Interviewer: The target is atroxlysin-1, a snake venom metalloproteinase from Bothrops atrox.

Target sequence: TPEQQRYVDLFIVVDHGMFMKYNGNSDKIRRRIHQMVNIMKEAYSTMYIDILLTGVEIWSNKDLINVQPAAPQTLDSFGEWRKTDLLNRKSHDNAQLLTSTDFNGPTIGLAYVGSMCDPKRSTGVIQDHSEQDLMVAITMAHELGHNLGISHDTGSCSCGGYSCIMSPVLSHEPSKYFSDCSYIQCWDFIMKENPQCILNKR

Starting minibinder: MTARERVEKLAEETKEKRPALSQDLEALLETIPEEGFPDEFAAGLELLAEEMKELPPDAQKVSSLQFGPNGSPEFRKKFGKNGKEKIV

This is the structural model for those sequences.
């Protein structure tokens, strides 16, 4: 309900590979990020969670971590860097890395589960796997959902489409909405763990 | 061993030490039709599980993947072996 509204201050980091992929055009990268965040805001609004983009950092000179095809190692390194560097100079609740790196196997995103507000683990890593803003925004919403305690959908979960945001497989025509299961799981996590950084005082 | 059976085995093997990954693999098995489960997909999941072993224990609570848009061999031929190509 509106009285239970929560707020996630989201910080997005864009790696050097992305910067080069866009020919150093930081304005184009920022515009793409704003479109993705608008998509995420709509998806999360149905769950009474507002996503607020608080910053974008583009690694225009070089990566500040070892971004590699092994997604778990990349996530671990990003989380550690967020904890020891970014969090000390920029206030935010959650950080997501957007990378041009082609993760090994079928992986296009990875995140810790139920870890919102944790200095290291309130993080995810997202491959820029599509030129379509919607497709990459769904992946980022998916990984942020894991940070908020949401598990993958099962056969009984519905959002009115074939494939909701928390589907383990991104279909070629995915829904841009969370399932009924996701809503319940998200708020079960919030009520149980009460992550302090996302309270309504912004 | 079929690709599906490889993933089923992996889900069981990861159950105790990496229960979040195991749960993700079970959810995946419920999502992808049996006839559309590629060998490369199973190989990629096995590689992911090996990669996670190299992390500290606290990192082993990771869930989850979103996998590329590929649930069938026909889709993979059109959009690439990993299902990571954009949909046009």
């Amino acid at each position: 309900t509106p009285e239970q509204q929560r707020y996630v201050d989201l910080f997005i980091v864009v790696d050097h590979g992305m910067f080069m992929k866009y020919n150093g055009n930081s304005d184009k990268i920022r515009r793409r990020i704003h479109q993705m965040v608008n998509i995420m805001k709509e998806a999360y609004s149905t769950m009474y969670i507002d996503i607020l983009l608080t910053g974008v950092e583009i690694w225009s000179n070089k990566d500040l971590i070892n971004v590699q095809p092994a997604a778990p190692q990349t996530l671990d390194s990003f989380g550690e860097w967020r904890k020891t560097d970014l969090l000390n100079r920029k206030s935010h609740d959650n950080a997501q890395l957007l990378t041009s790196t082609d993760f090994n196997g079928p992986t296009i995103g990875l995140a810790y589960v139920g870890s919102m507000c944790d200095p290291k683990r309130s993080t995810g890593v997202i491959q820029d796997h599509s030129e379509q803003d919607l497709m990459v925004a769904i992946t980022m919403a998916h990984e942020l959902g894991h940070n908020l305690g949401i598990s993958h959908d099962t056969g009984s979960c519905s959002c009115g489409g074939y494939s909701c945001i928390m589907s383990p497989v991104l279909s070629h025509e995915p829904s841009k909405y969370f399932s009924d299961c996701s809503y319940i799981q998200c708020w079960d996590f919030i009520m149980k763990e009460n992550p302090q950084c996302i309270l309504n005082k912004r | 061993m079929t690709a599906r059976e490889r993933v089923e085995k992996l889900a069981e093997e990861t159950k105790e030490k990496r229960p979040a990954l195991s749960q993700d693999l079970e959810a995946l098995l419920e999502t992808i039709p049996e006839e559309g489960f590629p060998d490369e997909f199973a190989a990629g999941l096995e590689l992911l599980a090996e990669e996670m072993k190299e992390l500290p224990p606290d990192a082993q609570k990771v869930s989850s993947l979103q996998f590329g848009p590929n649930g069938s061999p026909e889709f993979r031929k059109k959009f690439g072996k990993n299902g990571k190509e954009k949909i046009v």

Every structure and binding outcome here is computed rather than measured.

Does mutating the binder's Ser64 to Gly and Ile87 to Thr give the target a stronger partner?

Designer: No, a weaker one is predicted, so the starting design remains the baseline. Ser64 only grazes the target, while Gly64 makes backbone hydrogen bonds with target Leu110 and Ala111. Position 87 has no lasting contact either way. Glycine may loosen the binder's strand, but neither mutation is isolated.

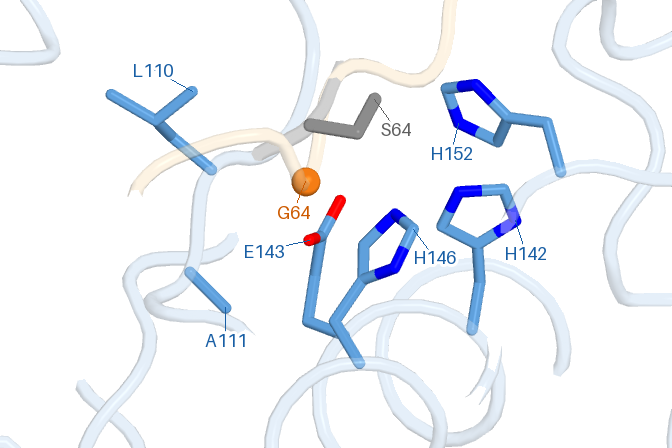
Ser64 to Gly, with the old side chain gray, the new residue orange and target residues, including Leu110 and Ala111, blue. Throughout, dashed lines are the polar contacts of just the one model drawn; some don't hold up in repeat predictions, and the text doesn't count them.

Interviewer: Is Phe41 to Trp with Asp58 to Arg worth pursuing?

Designer: No, predicted binding is far worse. Phe41 rests against target Pro106, and Asp58 forms a salt bridge with target Arg121. Extra bulk or the reversed charge could be responsible, but the mutant cannot be placed reliably.

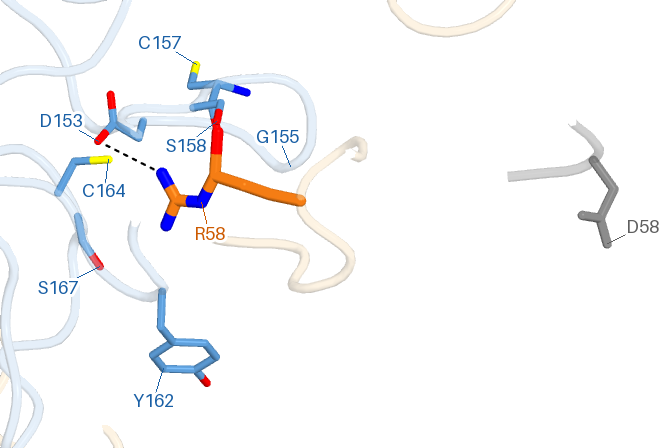
Asp58 to Arg, with the old binder laid onto the new pose, near target Asp153, Ser158 and Tyr162.

Interviewer: Would dropping Glu51 to Tyr mean missing a better binder?

Designer: No, modelled binding declines sharply. Glu51 lies against target Ala70 and Pro72 and hydrogen-bonds with Gln73 and Asn104. An aromatic ring may not fit there, though the mutant's pose is too uncertain to tell.

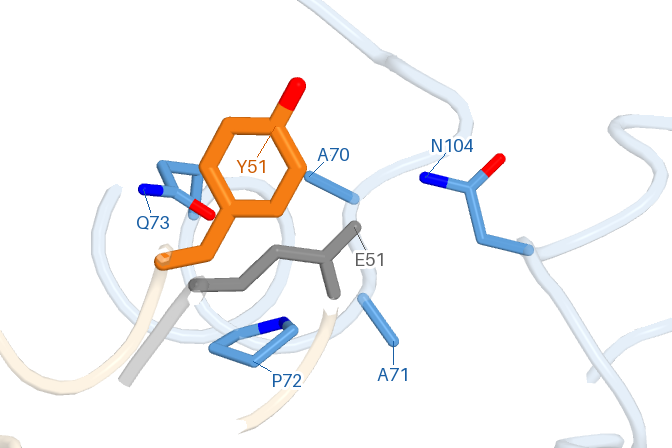
Glu51 to Tyr beside target Ala70, Pro72, Gln73 and Asn104.

Interviewer: Do Ser63 to Ile and Gln66 to Tyr make a stronger partner?

Designer: No, a far weaker one is predicted, with no dependable pose. In the baseline's strand, Ser63 pairs with the backbone of target Ala111, and Gln66 brushes the target around Pro106. Either larger side chain might disturb the strand's seating.

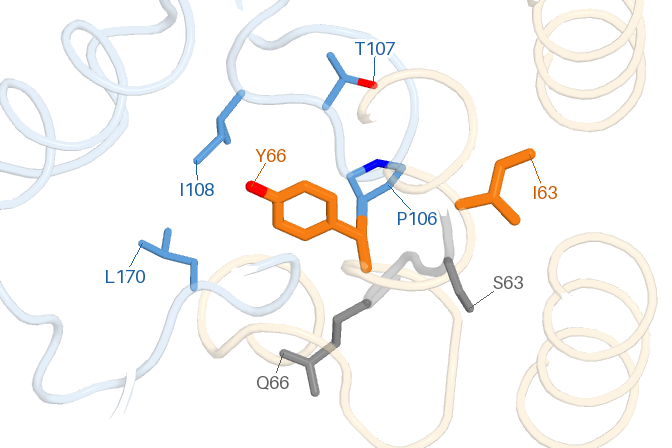
Ser63 to Ile and Gln66 to Tyr, with the old binder overlaid on the new pose, and target Pro106, Ile108 and Leu170.

Interviewer: Is Glu51 to Asp with Glu85 to Asn worth following up?

Designer: No, it is expected to bind worse. The shorter Asp51 keeps its contacts with target Ala70, Pro72 and Asn104 but loses the backbone hydrogen bond with Gln73. Position 85 hardly meets the target in either form, so lost reach at 51 is plausible, though unproven.

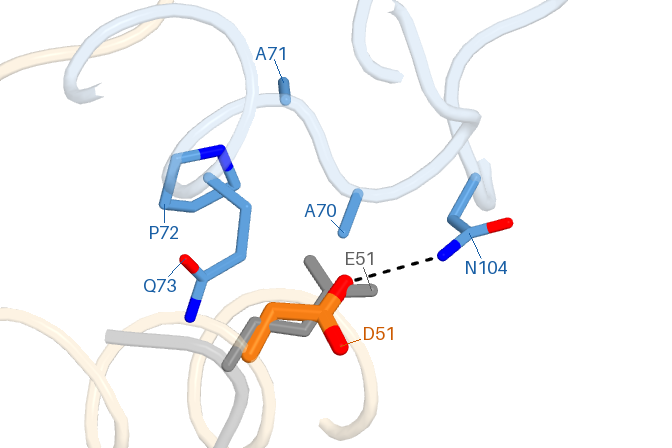
Glu51 to Asp beside target Pro72, Gln73 and Asn104.

Interviewer: If I skip Glu30 to Thr with Lys61 to Ile, do I miss a better binder?

Designer: No, predicted binding is about the same. Both original residues skim the target. Thr30 now bonds to the backbone of target Gly155, and Ile61 nestles against target Leu75, Leu110 and Tyr112. But the pose shifts and binder Asp24 loses its hydrogen bond to target His152, so gains and losses may cancel.

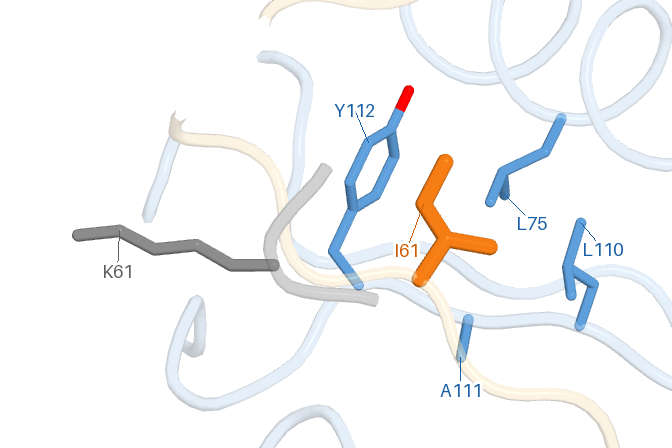
Lys61 to Ile, with the old binder overlaid on the new pose, near target Leu75, Leu110 and Tyr112.

Interviewer: Do Gln66 to Phe and Phe67 to Leu give the target a stronger partner?

Designer: Yes, in the prediction, and this mutant becomes the baseline. Both strand positions go from glancing contact to a close fit. Phe66 leans on target Pro106 and makes backbone hydrogen bonds with Pro168 and Leu170. Leu67 meets target Ile108 and pairs with the backbone of Pro106. Together, these side chains may let the strand settle within hydrogen-bonding distance.

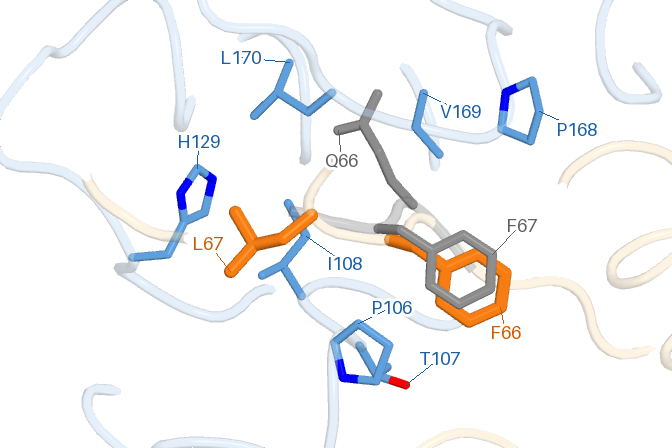
Gln66 to Phe and Phe67 to Leu among target Pro106, Ile108, Pro168 and Leu170.

Interviewer: Is Gln23 to Arg with Met52 to Leu worth pursuing?

Designer: Yes, modelled binding improves, and both carry forward. Position 23 makes no stable contact before or after, while Leu52 sits against target Pro72 just as methionine does. Elsewhere, binder Ser64 gains a backbone hydrogen bond with target His142, and some packing is lost. The contacts don't clearly explain the improvement.

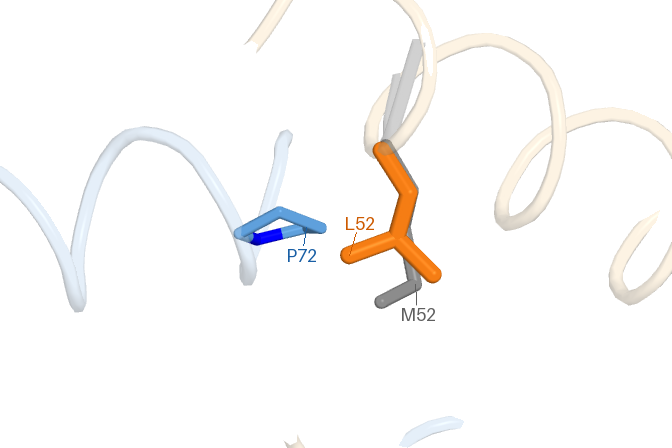
Met52 to Leu beside target Pro72.

Interviewer: Would leaving out Lys61 to Asn cost me a better binder?

Designer: Yes, it is predicted to bind better and joins the baseline. Lys61, in the loop before the strand, by now pairs with the backbone of target Val113. Asn61 keeps that pairing and adds a side-chain hydrogen bond to the same backbone. Its short amide probably helps anchor the start of the strand.

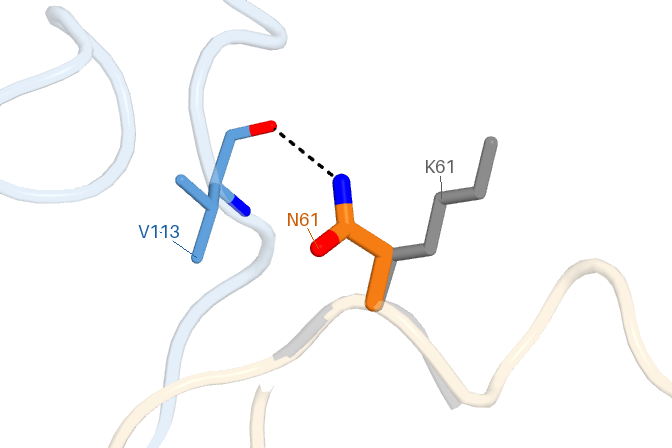
Lys61 to Asn beside target Val113.

Interviewer: Do Thr31 to Val and Ser63 to Leu make a stronger partner?

Designer: No, the computed partner is far weaker. Val31 retains threonine's contact with target Pro168. Leu63 gives up serine's hydrogen bonds with target Ala111 and His146, lying against Leu110 and Tyr112 as the pose shifts. Both mutants with a bulky hydrophobic residue at 63 fare badly, suggesting a need for something small and polar, although each carries another mutation.

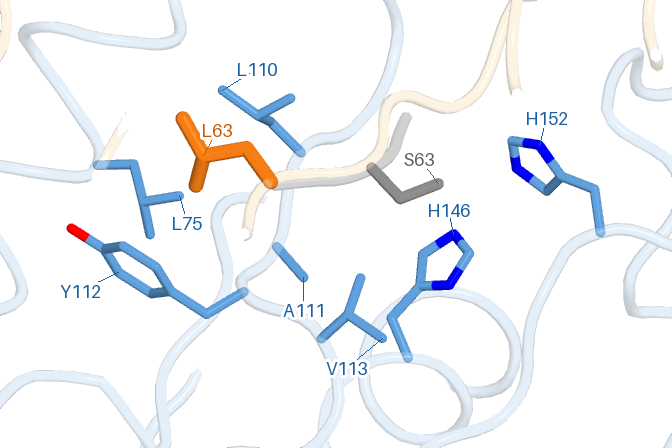
Ser63 to Leu among target Leu110, Ala111, Tyr112 and His146.

Interviewer: Is Thr31 to Ser with Gly68 to Gln worth taking further?

Designer: Not for binding, which is predicted to stay about level. Ser31 largely lets go of target Pro168. Gln68 keeps glycine's backbone pairing with target Leu170 and adds contact with Val169 and Ser171, so this loop seems to have room for a side chain.

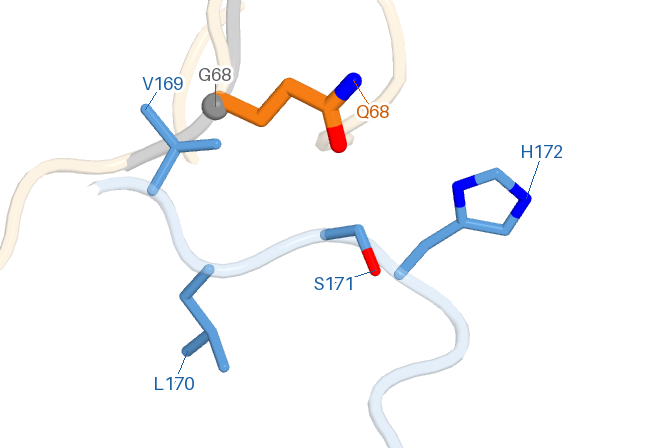
Gly68 to Gln beside target Val169, Leu170 and Ser171.

Interviewer: Would I miss a better binder by dropping Thr31 to Ser with Glu51 to Gln?

Designer: No, expected binding is much the same. Ser31 again loosens contact with target Pro168, while Gln51 reproduces glutamate's contacts. Considering aspartate and tyrosine too, I infer that length and shape matter more than charge at 51.

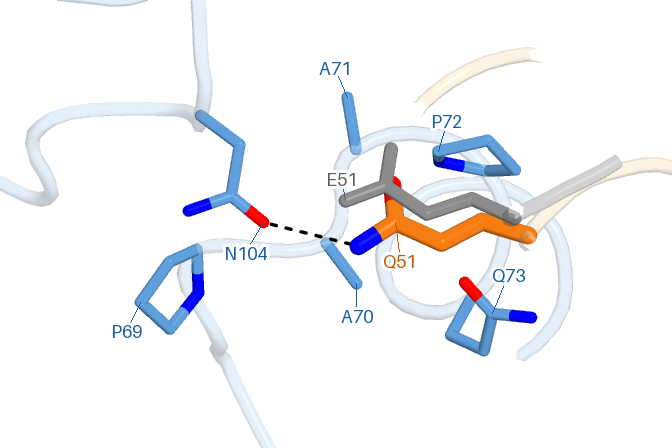
Glu51 to Gln beside target Ala70, Pro72, Gln73 and Asn104.

Interviewer: Does the target get a stronger partner from Thr31 to Tyr with Leu45 to Met?

Designer: No, a roughly equivalent one is predicted. Tyr31 keeps target Pro168, reaches Asp153, Thr154 and Ser167, and bonds to the backbone of Thr154. Met45 presses on target Pro106, which leucine only brushes. Binder Leu28, Pro73 and Lys78 lose packing, however, which may offset the gains.

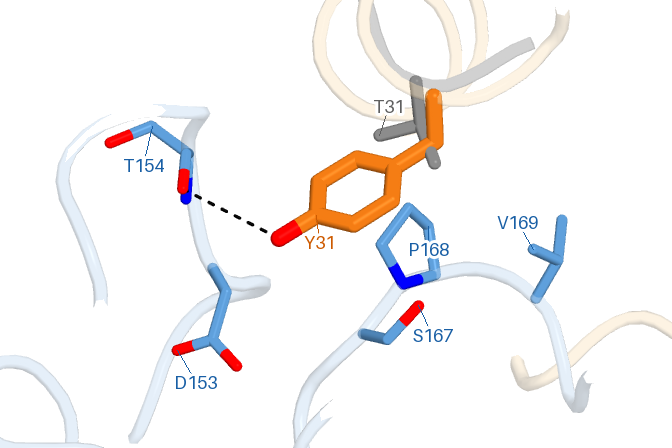
Thr31 to Tyr among target Asp153, Thr154, Ser167 and Pro168.

Interviewer: Is Leu65 to Thr worth pursuing?

Designer: Not for binding, which is essentially unchanged in the model. Thr65 preserves the strand's backbone bonds with target Ile108, Gly109 and Glu143. It trades leucine's hydrophobic contact with target Val169 and Leu170 for hydroxyl bonds to His142 and Glu143. This pocket apparently accepts either chemistry.

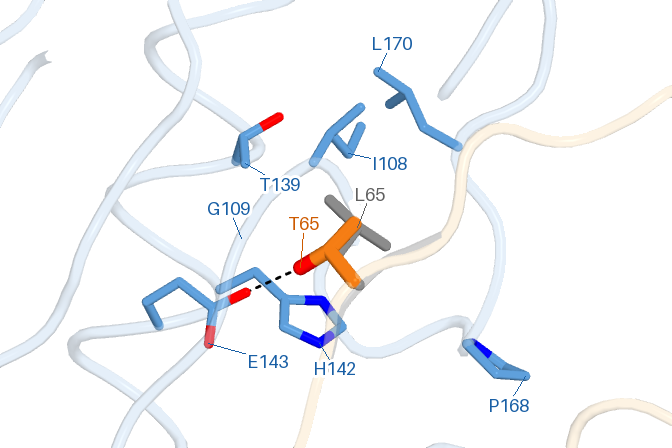
Leu65 to Thr among target Ile108, Thr139, His142 and Glu143.

Interviewer: If I set aside Phe41 to Lys with Asp58 to Trp, do I lose a better binder?

Designer: No, predicted binding declines. Lys41 still touches target Pro106 and adds a bond to the backbone of Gly105. Asp58 by now only grazes target Tyr112 and Arg121, whereas Trp58 rests on target Lys120. Binder Thr31 and Ile32 lose their hold on target Pro168 and Val169, which may contribute, but neither mutation can be singled out.

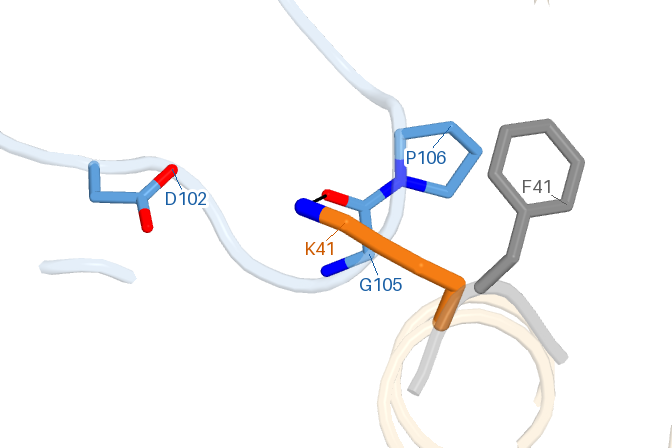
Phe41 to Lys, with the old binder overlaid on the new pose, near target Asp102, Gly105 and Pro106.

Interviewer: Which design is best overall?

Designer: The one combining Gln23 to Arg, Met52 to Leu, Lys61 to Asn, Gln66 to Phe and Phe67 to Leu. It is predicted to bind far better than the start, with a confidently modelled interface.

Final sequence: MTARERVEKLAEETKEKRPALSRDLEALLETIPEEGFPDEFAAGLELLAEELKELPPDAQNVSSLFLGPNGSPEFRKKFGKNGKEKIV

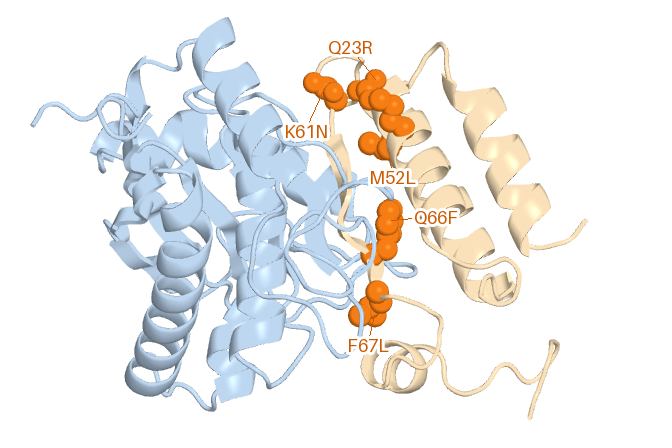
The final complex, with the target pale blue, the binder pale orange and mutated side chains as orange spheres.

Interviewer: What does this target want from a binder?

Designer: The predictions favor an extended segment, binder positions 61 to 68, held by backbone hydrogen bonds to the target's Pro106 to Val113 stretch and to its Pro168 and Leu170. They favor a short amide at 61, small polar serine at 63, leucine or threonine at 65, and phenylalanine with leucine at 66 and 67.

Around that segment, binder leucines 48, 52 and 55 cover target Pro72, with glutamate or glutamine at 51 reaching target Gln73 and Asn104. Binder Phe41 covers target Pro106, binder Asp24 bonds to target His152, and binder Lys78 pairs with target Asp102.

The predictions argue against tyrosine at 51. Less certainly, because the mutations come in pairs, they discourage aspartate at 51, bulk at 63, glycine at 64, and replacing Phe41 and Asp58 together. Extra contacts around 31 and 68 bring no predicted gain in these mutants, so the strand's backbone pairing appears to deserve priority.